Target, imidazole glycerol phosphate synthase subunit HisH from Archaeoglobus fulgidus: MIAIVNYGVGNLKSISKALETVGAKVSVTSDPEKIKCASGVVFPGVGAFKSAIEKLNLIRDVIDSLEVPILGICLGMQLFATESTEGGVYRGLDYIPGRVVRFPPSVGKVPHMGWNTLKITREAEILDGVESGEFVYFVHSYYMQTDDEFVISKTDYGIDFPSGVERENYIGFQFHPEKSGKVGLRILENFVNIVKR

Starting binder, a 123-residue nanobody: EVQLLESGGGEVQPGGSLRLSCAASGFVISDYPMSWYRQAPGKQREWVSTILVSGYKRYAESVKGRFTISRDNAKNTLYLQMSSLRAEDTAVYYCATIIAEDPDDIVNAKNYWGQGTLVTVKP

Modelled complex:
Amino acid sequence: MIAIVNYGVGNLKSISKALETVGAKVSVTSDPEKIKCASGVVFPGVGAFKSAIEKLNLIRDVIDSLEVPILGICLGMQLFATESTEGGVYRGLDYIPGRVVRFPPSVGKVPHMGWNTLKITREAEILDGVESGEFVYFVHSYYMQTDDEFVISKTDYGIDFPSGVERENYIGFQFHPEKSGKVGLRILENFVNIVKR
Amino acid sequence: EVQLLESGGGEVQPGGSLRLSCAASGFVISDYPMSWYRQAPGKQREWVSTILVSGYKRYAESVKGRFTISRDNAKNTLYLQMSSLRAEDTAVYYCATIIAEDPDDIVNAKNYWGQGTLVTVKP
């Protein structure tokens, strides 16, 4: 069972359906007992940083104790950072040292919205069968700055930013695998395989 | 019907230049990201360059500074200007895109490829 954490806003149908398509049993939940007992956990990409971190802080002891694979998507990846500047300055979960900041105006149009490519920068099981140059779907105004040792893929949108990160049991992507066609489904299938080990 | 047709390949001396074209039909080229890939004999296909809907351009490290991707929206055509060509650039070059026929069903987005055009850089 993979738990998709419900922060109380947004539509989680796309990520739920994508995970079911690749063979997962999923539960969309905010119940800390269900999250604690899950075989894998997804932090979805819906809502604002402030409201999501406030909800997660209510169950911080449970999510900090998780040793199962955790996948953060878009906002969910950003929640792993030390802090975010979205809507103010807020502390993140600090699972992957870093800072979430807005794209500078020099990149052109913000938000970064639409298909862009991945540059694979390190081998990772989550990216098995995914090659540099493949298209994935982005919709975000903020990106995570972090140390290259945690970065498994980068994407260029005026700046070369981390589009994929991994540290211990934490895996994060700035793009939406559930909206990224066959490449996105491959990534989600890889996550399910990691969970089932 | 989406179609991509590459042209402009041929033989060239080391240090030479070629311009590849990819004529697109069945969609408006400026509404989608467009890429070039290449496949050398006996090797896996590799990504070369992408132009985003915004016009922002990306290049593989092996071609950066030598290749330029562009498009002509009036002709619905993608280009790859190649210069300072080397023997390792010898490959069949493909253009590609990704199109979601239903914008509400991105899971079924489909990759489209051209048939390719051969570039041979002489030793």

The site on HisH has two neighbouring parts. One is a surface of strands and loops bearing the aromatic Trp115, Phe135, Tyr137 and Tyr157 alongside the polar Asn116, Thr117 and Asp156. The other is the loop from Pro177 to Gly181, with nearby helix residues including Lys17, Ala18 and Leu185.

All structures here are computed, and so is every verdict on whether an edit strengthens, weakens or maintains binding; nothing is measured. Residues are numbered sequentially along each chain, without an antibody numbering scheme. Each design makes one edit to the parent sequence, meaning the best design so far. The first parent is the starting nanobody, which cannot be placed on HisH with confidence.

Design 1 changes valine 107 to leucine in the binder's CDR3. With the starting pose uncertain, no contacts can be assigned to the valine. Predicted affinity increases, and this design becomes the parent sequence. Leu107 only grazes target Thr21 and Leu185. Its longer reach may help the loop settle against the helices, though such light contact is a thin explanation.

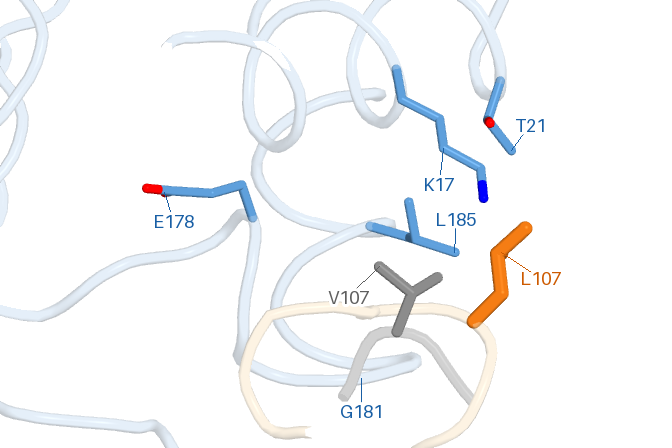
Valine 107 to leucine, with the old side chain in gray, the new one in orange, and target Lys17, Thr21, Glu178, Gly181 and Leu185 in blue. Dashes in these pictures mark polar contacts in a single prediction; some don't hold up in repeat predictions, and the text doesn't count them.

Design 2 changes isoleucine 98 to methionine in CDR3, where the isoleucine rests against target Trp115 and Phe135. Predicted binding is much weaker, and the edit is dropped. The binder no longer has a reliable placement. Methionine is also hydrophobic, so these rings probably favor the compact, branched shape of isoleucine over a longer, flexible chain.

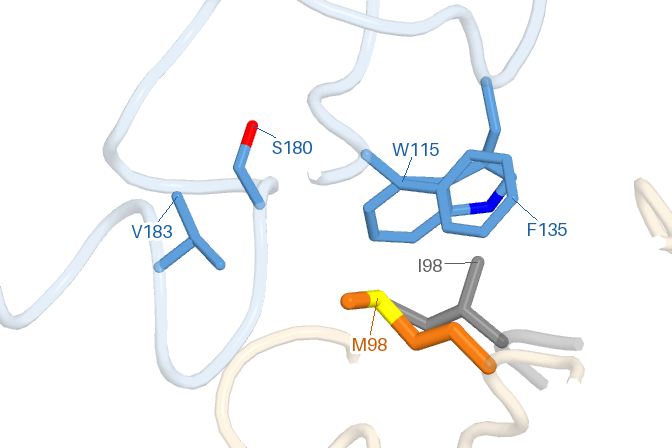
Isoleucine 98 to methionine, beside target Trp115, Phe135, Ser180 and Val183.

Design 3 changes leucine 107 to isoleucine, replacing the CDR3 residue that brushes target Thr21 and Leu185. It comes out behind in the prediction, so leucine stays. Ile107 makes only glancing contact with target Lys17, Thr21 and Gly181. Nearby, binder Asp105 loses its salt bridge to target Lys17, and binder Ile106 comes away from target Gly184. Branching next to the backbone may shift this stretch of the loop.

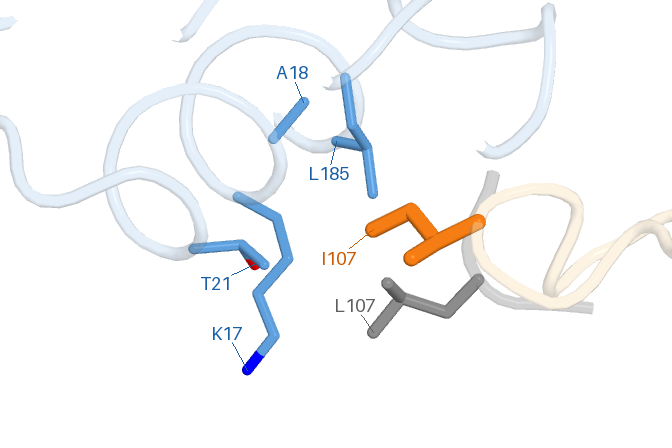
Leucine 107 to isoleucine, with target Lys17, Ala18, Thr21 and Leu185.

Design 4 changes alanine 109 to phenylalanine in CDR3. The alanine sits against target Trp115. The edit is predicted to destabilize the complex severely and is not kept. No dependable pose emerges, and a likely reason is that a space suited to a methyl group cannot take an added benzene ring.

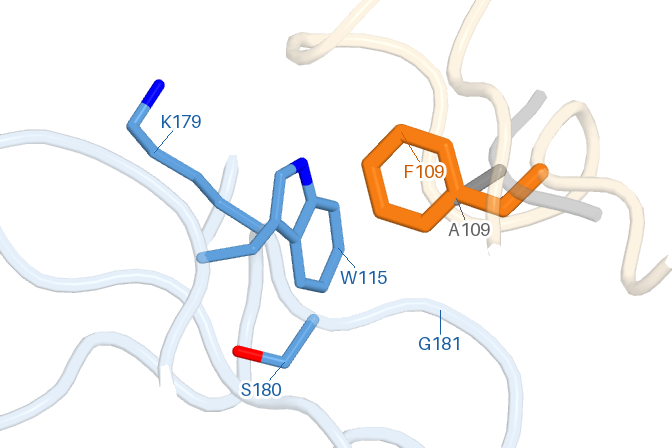
Alanine 109 to phenylalanine, near target Trp115, Lys179, Ser180 and Gly181.

Design 5 changes isoleucine 106 to leucine in CDR3. The isoleucine lies against target Ala18, Glu178, Gly181, Gly184 and Leu185. Predicted binding is stronger, and Leu106 joins Leu107 in the parent sequence. The new leucine meets target Trp115, Tyr137 and Lys179, and its backbone hydrogen bonds to that of Gly181. Binder Leu107 takes over the contacts with target Ala18, Glu178 and Leu185, while binder Asp104 loses a backbone hydrogen bond to target Ser14 and a salt bridge to Lys179. Seating both leucines may help, but the gain cannot be pinned on any one part of this exchange.

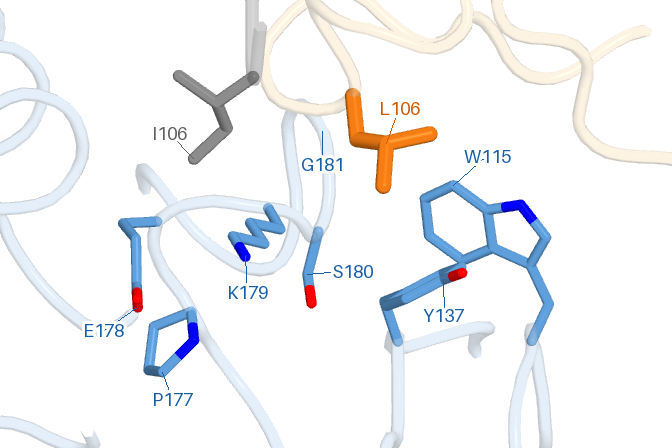
Isoleucine 106 to leucine, with target Trp115, Tyr137 and the loop from Pro177 to Gly181.

Design 6 changes leucine 106 to valine, shortening the residue that contacts target Trp115, Tyr137, Lys179 and Gly181. Predicted affinity is about the same, and the parent sequence keeps leucine. Val106 lies against target Glu178, Gly181 and Leu185. Binder Asp104 regains its polar contacts, and binder Leu107 gives up its new packing. The loop seems to have two workable arrangements, although the contacts do not explain why valine matches leucine when the similarly placed isoleucine does not.

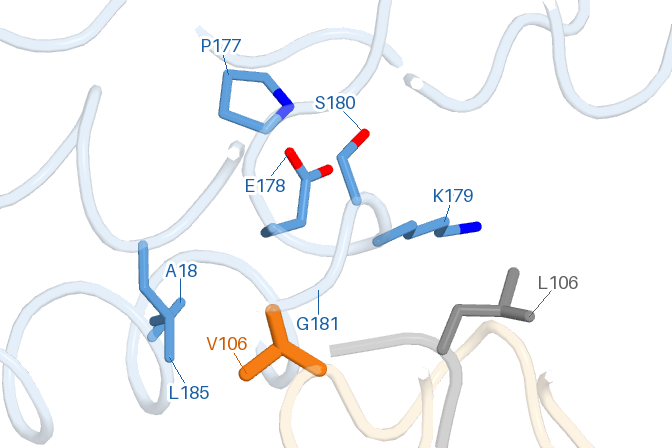
Leucine 106 to valine, with the old binder laid onto the new pose near target Ala18, Glu178, Gly181 and Leu185.

Design 7 changes isoleucine 98 to aspartate, at the CDR3 contact with target Trp115 and Phe135. Predicted affinity decreases sharply, and isoleucine is retained. The binder's position becomes uncertain. A carboxylate here would probably have to shed water without finding a charged partner, while also giving up nonpolar contact with the rings.

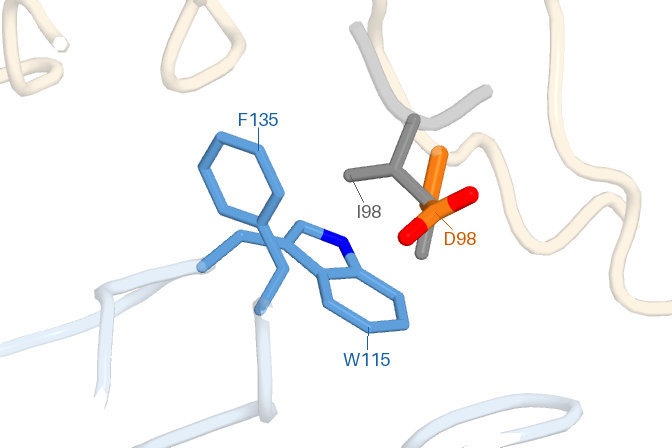
Isoleucine 98 to aspartate, beside target Trp115 and Phe135.

Design 8 changes tyrosine 56 to phenylalanine in CDR2. The tyrosine lies along target Asp156, Tyr157 and Gly158, hydrogen bonding to Asp156 and the Gly158 backbone. The edit is predicted to be harmless but brings no advantage, so the parent sequence stands. Phe56 keeps only the Tyr157 contact. Elsewhere, binder Thr50 gains contact with target Phe135, and binder Tyr37 loses its packing against target Gly133. The hydroxyl's bonds appear to add little, perhaps because water can replace them.

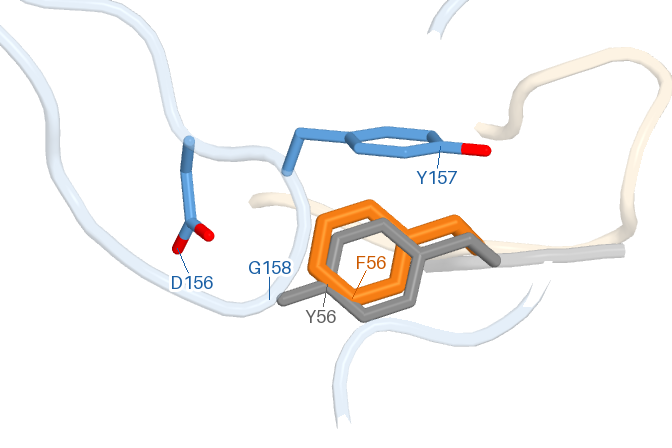
Tyrosine 56 to phenylalanine, with target Asp156, Tyr157 and Gly158.

Design 9 changes leucine 107 to asparagine. In the current parent sequence, this CDR3 leucine nestles against target Ala18, Glu178 and Leu185. Predicted binding is weaker, and the edit is set aside. Asn107 hydrogen bonds to the backbone of target Glu178, but the backbone bond between binder Leu106 and target Gly181 disappears. The new polar contact apparently does not repay the loss of that bond and of leucine's hydrophobic packing.

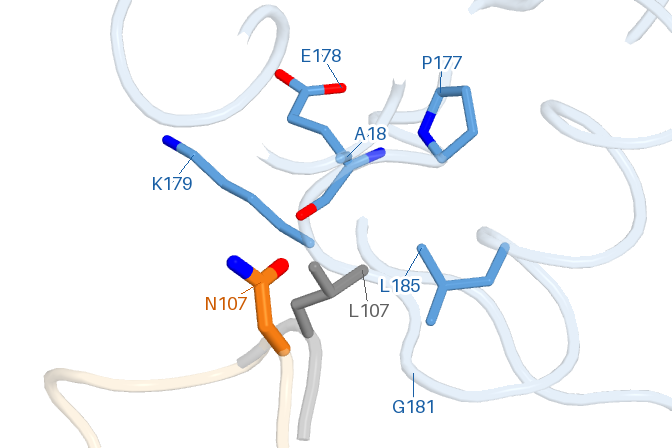
Leucine 107 to asparagine, near target Ala18, Glu178, Gly181 and Leu185.

Design 10 changes asparagine 111 to arginine in CDR3, where the asparagine just reaches target Phe135. This design comes out far behind in the prediction and is discarded. It yields no trustworthy pose. Arginine's length or charge may disturb the loop, but the faint original contact does not account for so large an effect.

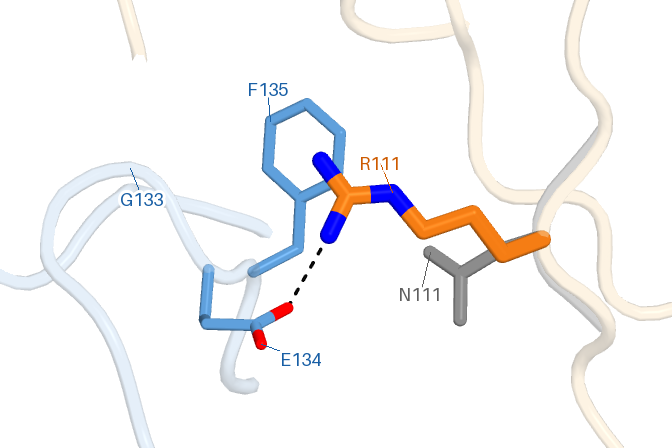
Asparagine 111 to arginine, with target Gly133, Glu134 and Phe135.

Design 11 changes arginine 58 to serine in CDR2. The arginine hydrogen bonds to target Thr117 and lies against Asp156, with which it forms a salt bridge. Predicted affinity increases greatly, and Ser58 enters the parent sequence. Serine still touches target Asp156 but makes neither polar interaction, so the contacts do not explain the gain. One possibility is that confining a long, flexible, charged side chain here costs more than its bonds return.

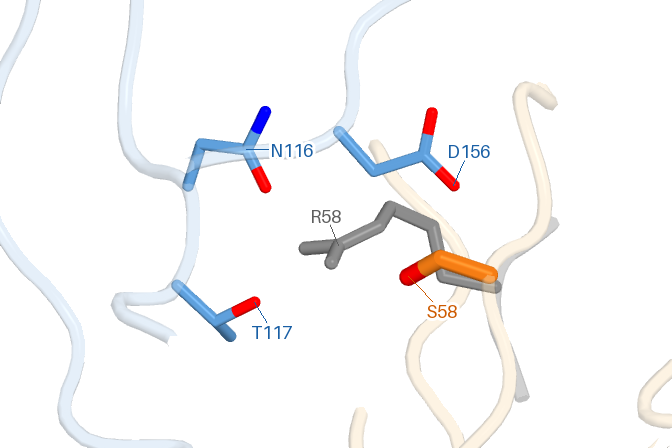
Arginine 58 to serine, beside target Asn116, Thr117 and Asp156.

Design 12 changes leucine 52 to phenylalanine in CDR2. The leucine fits against target Asn116 and Tyr157. The edit is predicted to be very harmful, so leucine remains. The nanobody can no longer be placed reliably. Although an aromatic ring can pair well with tyrosine, this one is probably too broad and rigid for the space.

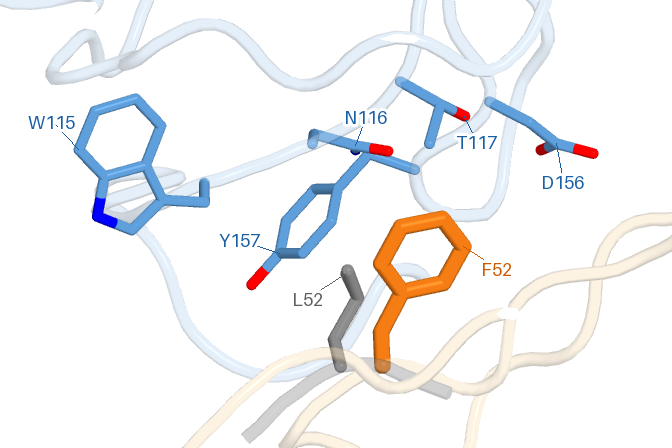
Leucine 52 to phenylalanine, with target Trp115, Asn116, Thr117, Asp156 and Tyr157.

Design 13 changes isoleucine 98 to phenylalanine, again at the CDR3 contact with target Trp115 and Phe135. Predicted binding is far weaker, and the parent sequence is unchanged. Phe98 still meets both rings, but binder Pro33, Tyr37 and Leu52 lose their packing against target Trp115, Gly133 and Tyr157, respectively. Binder Trp47 gains contact with target Ser132, as does binder Thr50 with target Phe135, while binder Lys64 approaches the like-charged target Lys119. The larger side chain seems to lever the nanobody into a poorer overall fit.

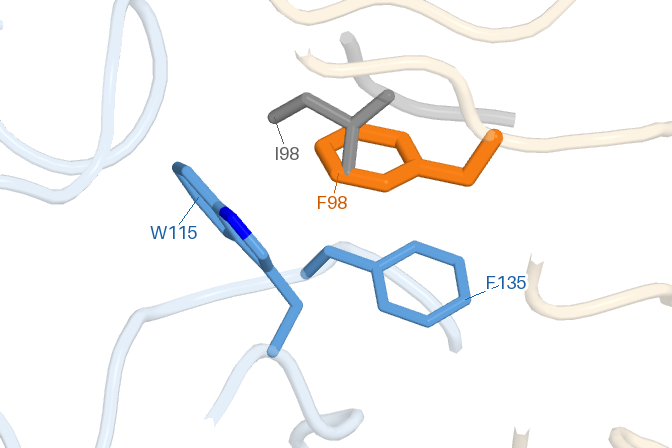
Isoleucine 98 to phenylalanine, beside target Trp115 and Phe135.

Design 14 changes serine 35 to tyrosine in CDR1. The serine lightly touches target Thr117 and Phe135. This edit is predicted to destabilize the complex greatly and goes no further. The binding pose is left unresolved. With serine already within reach of the target, there is probably no room for a phenol ring.

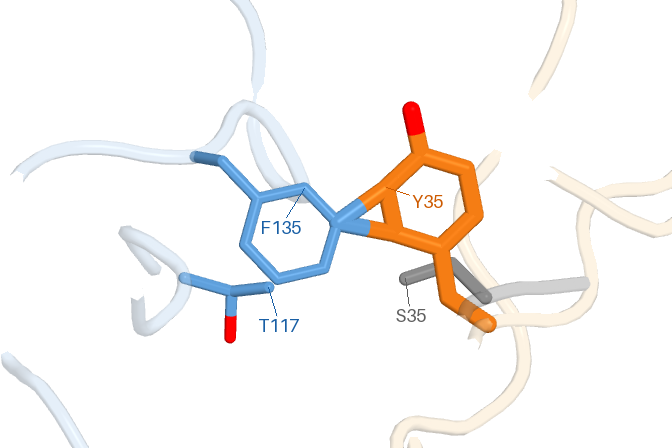
Serine 35 to tyrosine, near target Thr117 and Phe135.

Design 15 changes tyrosine 56 to isoleucine, replacing the CDR2 residue that lies against target Tyr157 and hydrogen bonds to Asp156 and Gly158. It comes out roughly level in the prediction, and tyrosine stays. Like phenylalanine, Ile56 retains only the contact with target Tyr157. This suggests that a nonpolar side chain is enough here, with or without a ring.

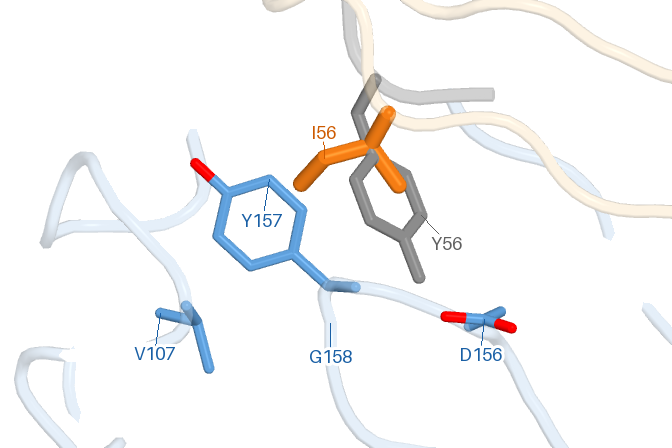
Tyrosine 56 to isoleucine, with the target's Val107, Asp156, Tyr157 and Gly158.

Design 16 changes methionine 34 to leucine in CDR1. The methionine has no consistent contact with HisH. Predicted affinity is essentially unchanged, and the edit is not carried forward. Leu34 makes no lasting contact either. This position usually faces a nanobody's own core, where a similar hydrophobic residue can plausibly substitute.

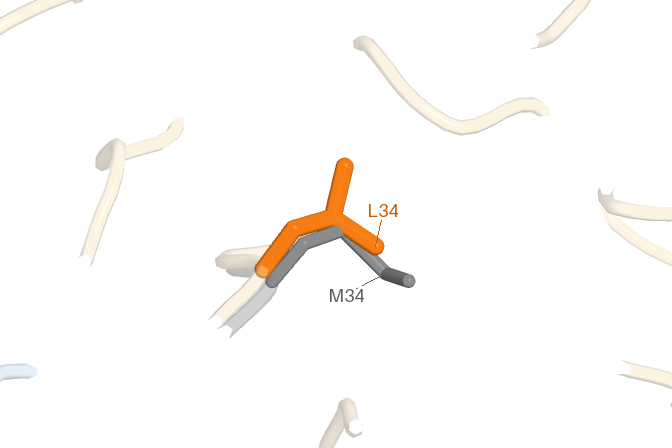
Methionine 34 to leucine, with no target residue near enough to be drawn.

Design 17 changes threonine 50 to serine in CDR2, where the threonine rests on target Thr117. Predicted affinity decreases, so threonine is kept. Ser50 only skims target Thr117 and Phe135, and binder Lys64 comes close to target Lys119. Losing the methyl group probably loosens the fit, and repulsion between the lysines may add to the cost.

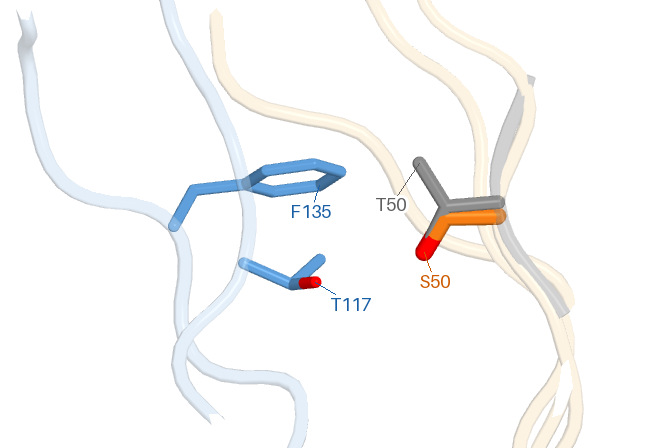
Threonine 50 to serine, beside target Thr117 and Phe135.

The best design overall is design 11, which combines valine 107 to leucine, isoleucine 106 to leucine and arginine 58 to serine. It comes out far ahead of the start in the prediction and has a confidently modelled interface.

Its sequence: EVQLLESGGGEVQPGGSLRLSCAASGFVISDYPMSWYRQAPGKQREWVSTILVSGYKSYAESVKGRFTISRDNAKNTLYLQMSSLRAEDTAVYYCATIIAEDPDDLLNAKNYWGQGTLVTVKP

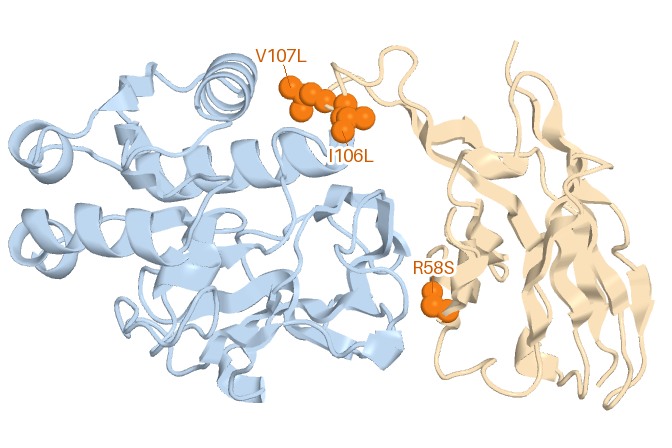
The whole final complex, with the target in pale blue, the binder in pale orange and the side chains that differ from the start as orange spheres.

Against this target, the predictions favor closely sized nonpolar side chains around Trp115 and Phe135. Binder position 98 prefers isoleucine by a wide margin over methionine, aspartate or phenylalanine. Binder Ala109, Ser35 and Leu52 all fare far better than the larger aromatic residues tried in their place, and arginine is best avoided at binder position 111. Binder Pro33 also meets the two target rings, and framework Tyr37 and Trp47 contact target Gly133, though no edit tests these three.

At the target's helices and the loop from Pro177 to Gly181, the predictions favor leucine at binder position 107 over valine, isoleucine or asparagine, and leucine or valine at 106. These neighbours are best considered together, since an edit at one changes the contacts of the other.

Near target Thr117, Asp156 and Tyr157, the predictions favor threonine over serine at binder position 50 and strongly favor serine over arginine at 58. Binder position 56 accepts tyrosine, phenylalanine or isoleucine, all of which reach target Tyr157. Across the site, predicted binding seems to depend more on side chains that fit the available space than on added bulk, hydrogen bonds or salt bridges.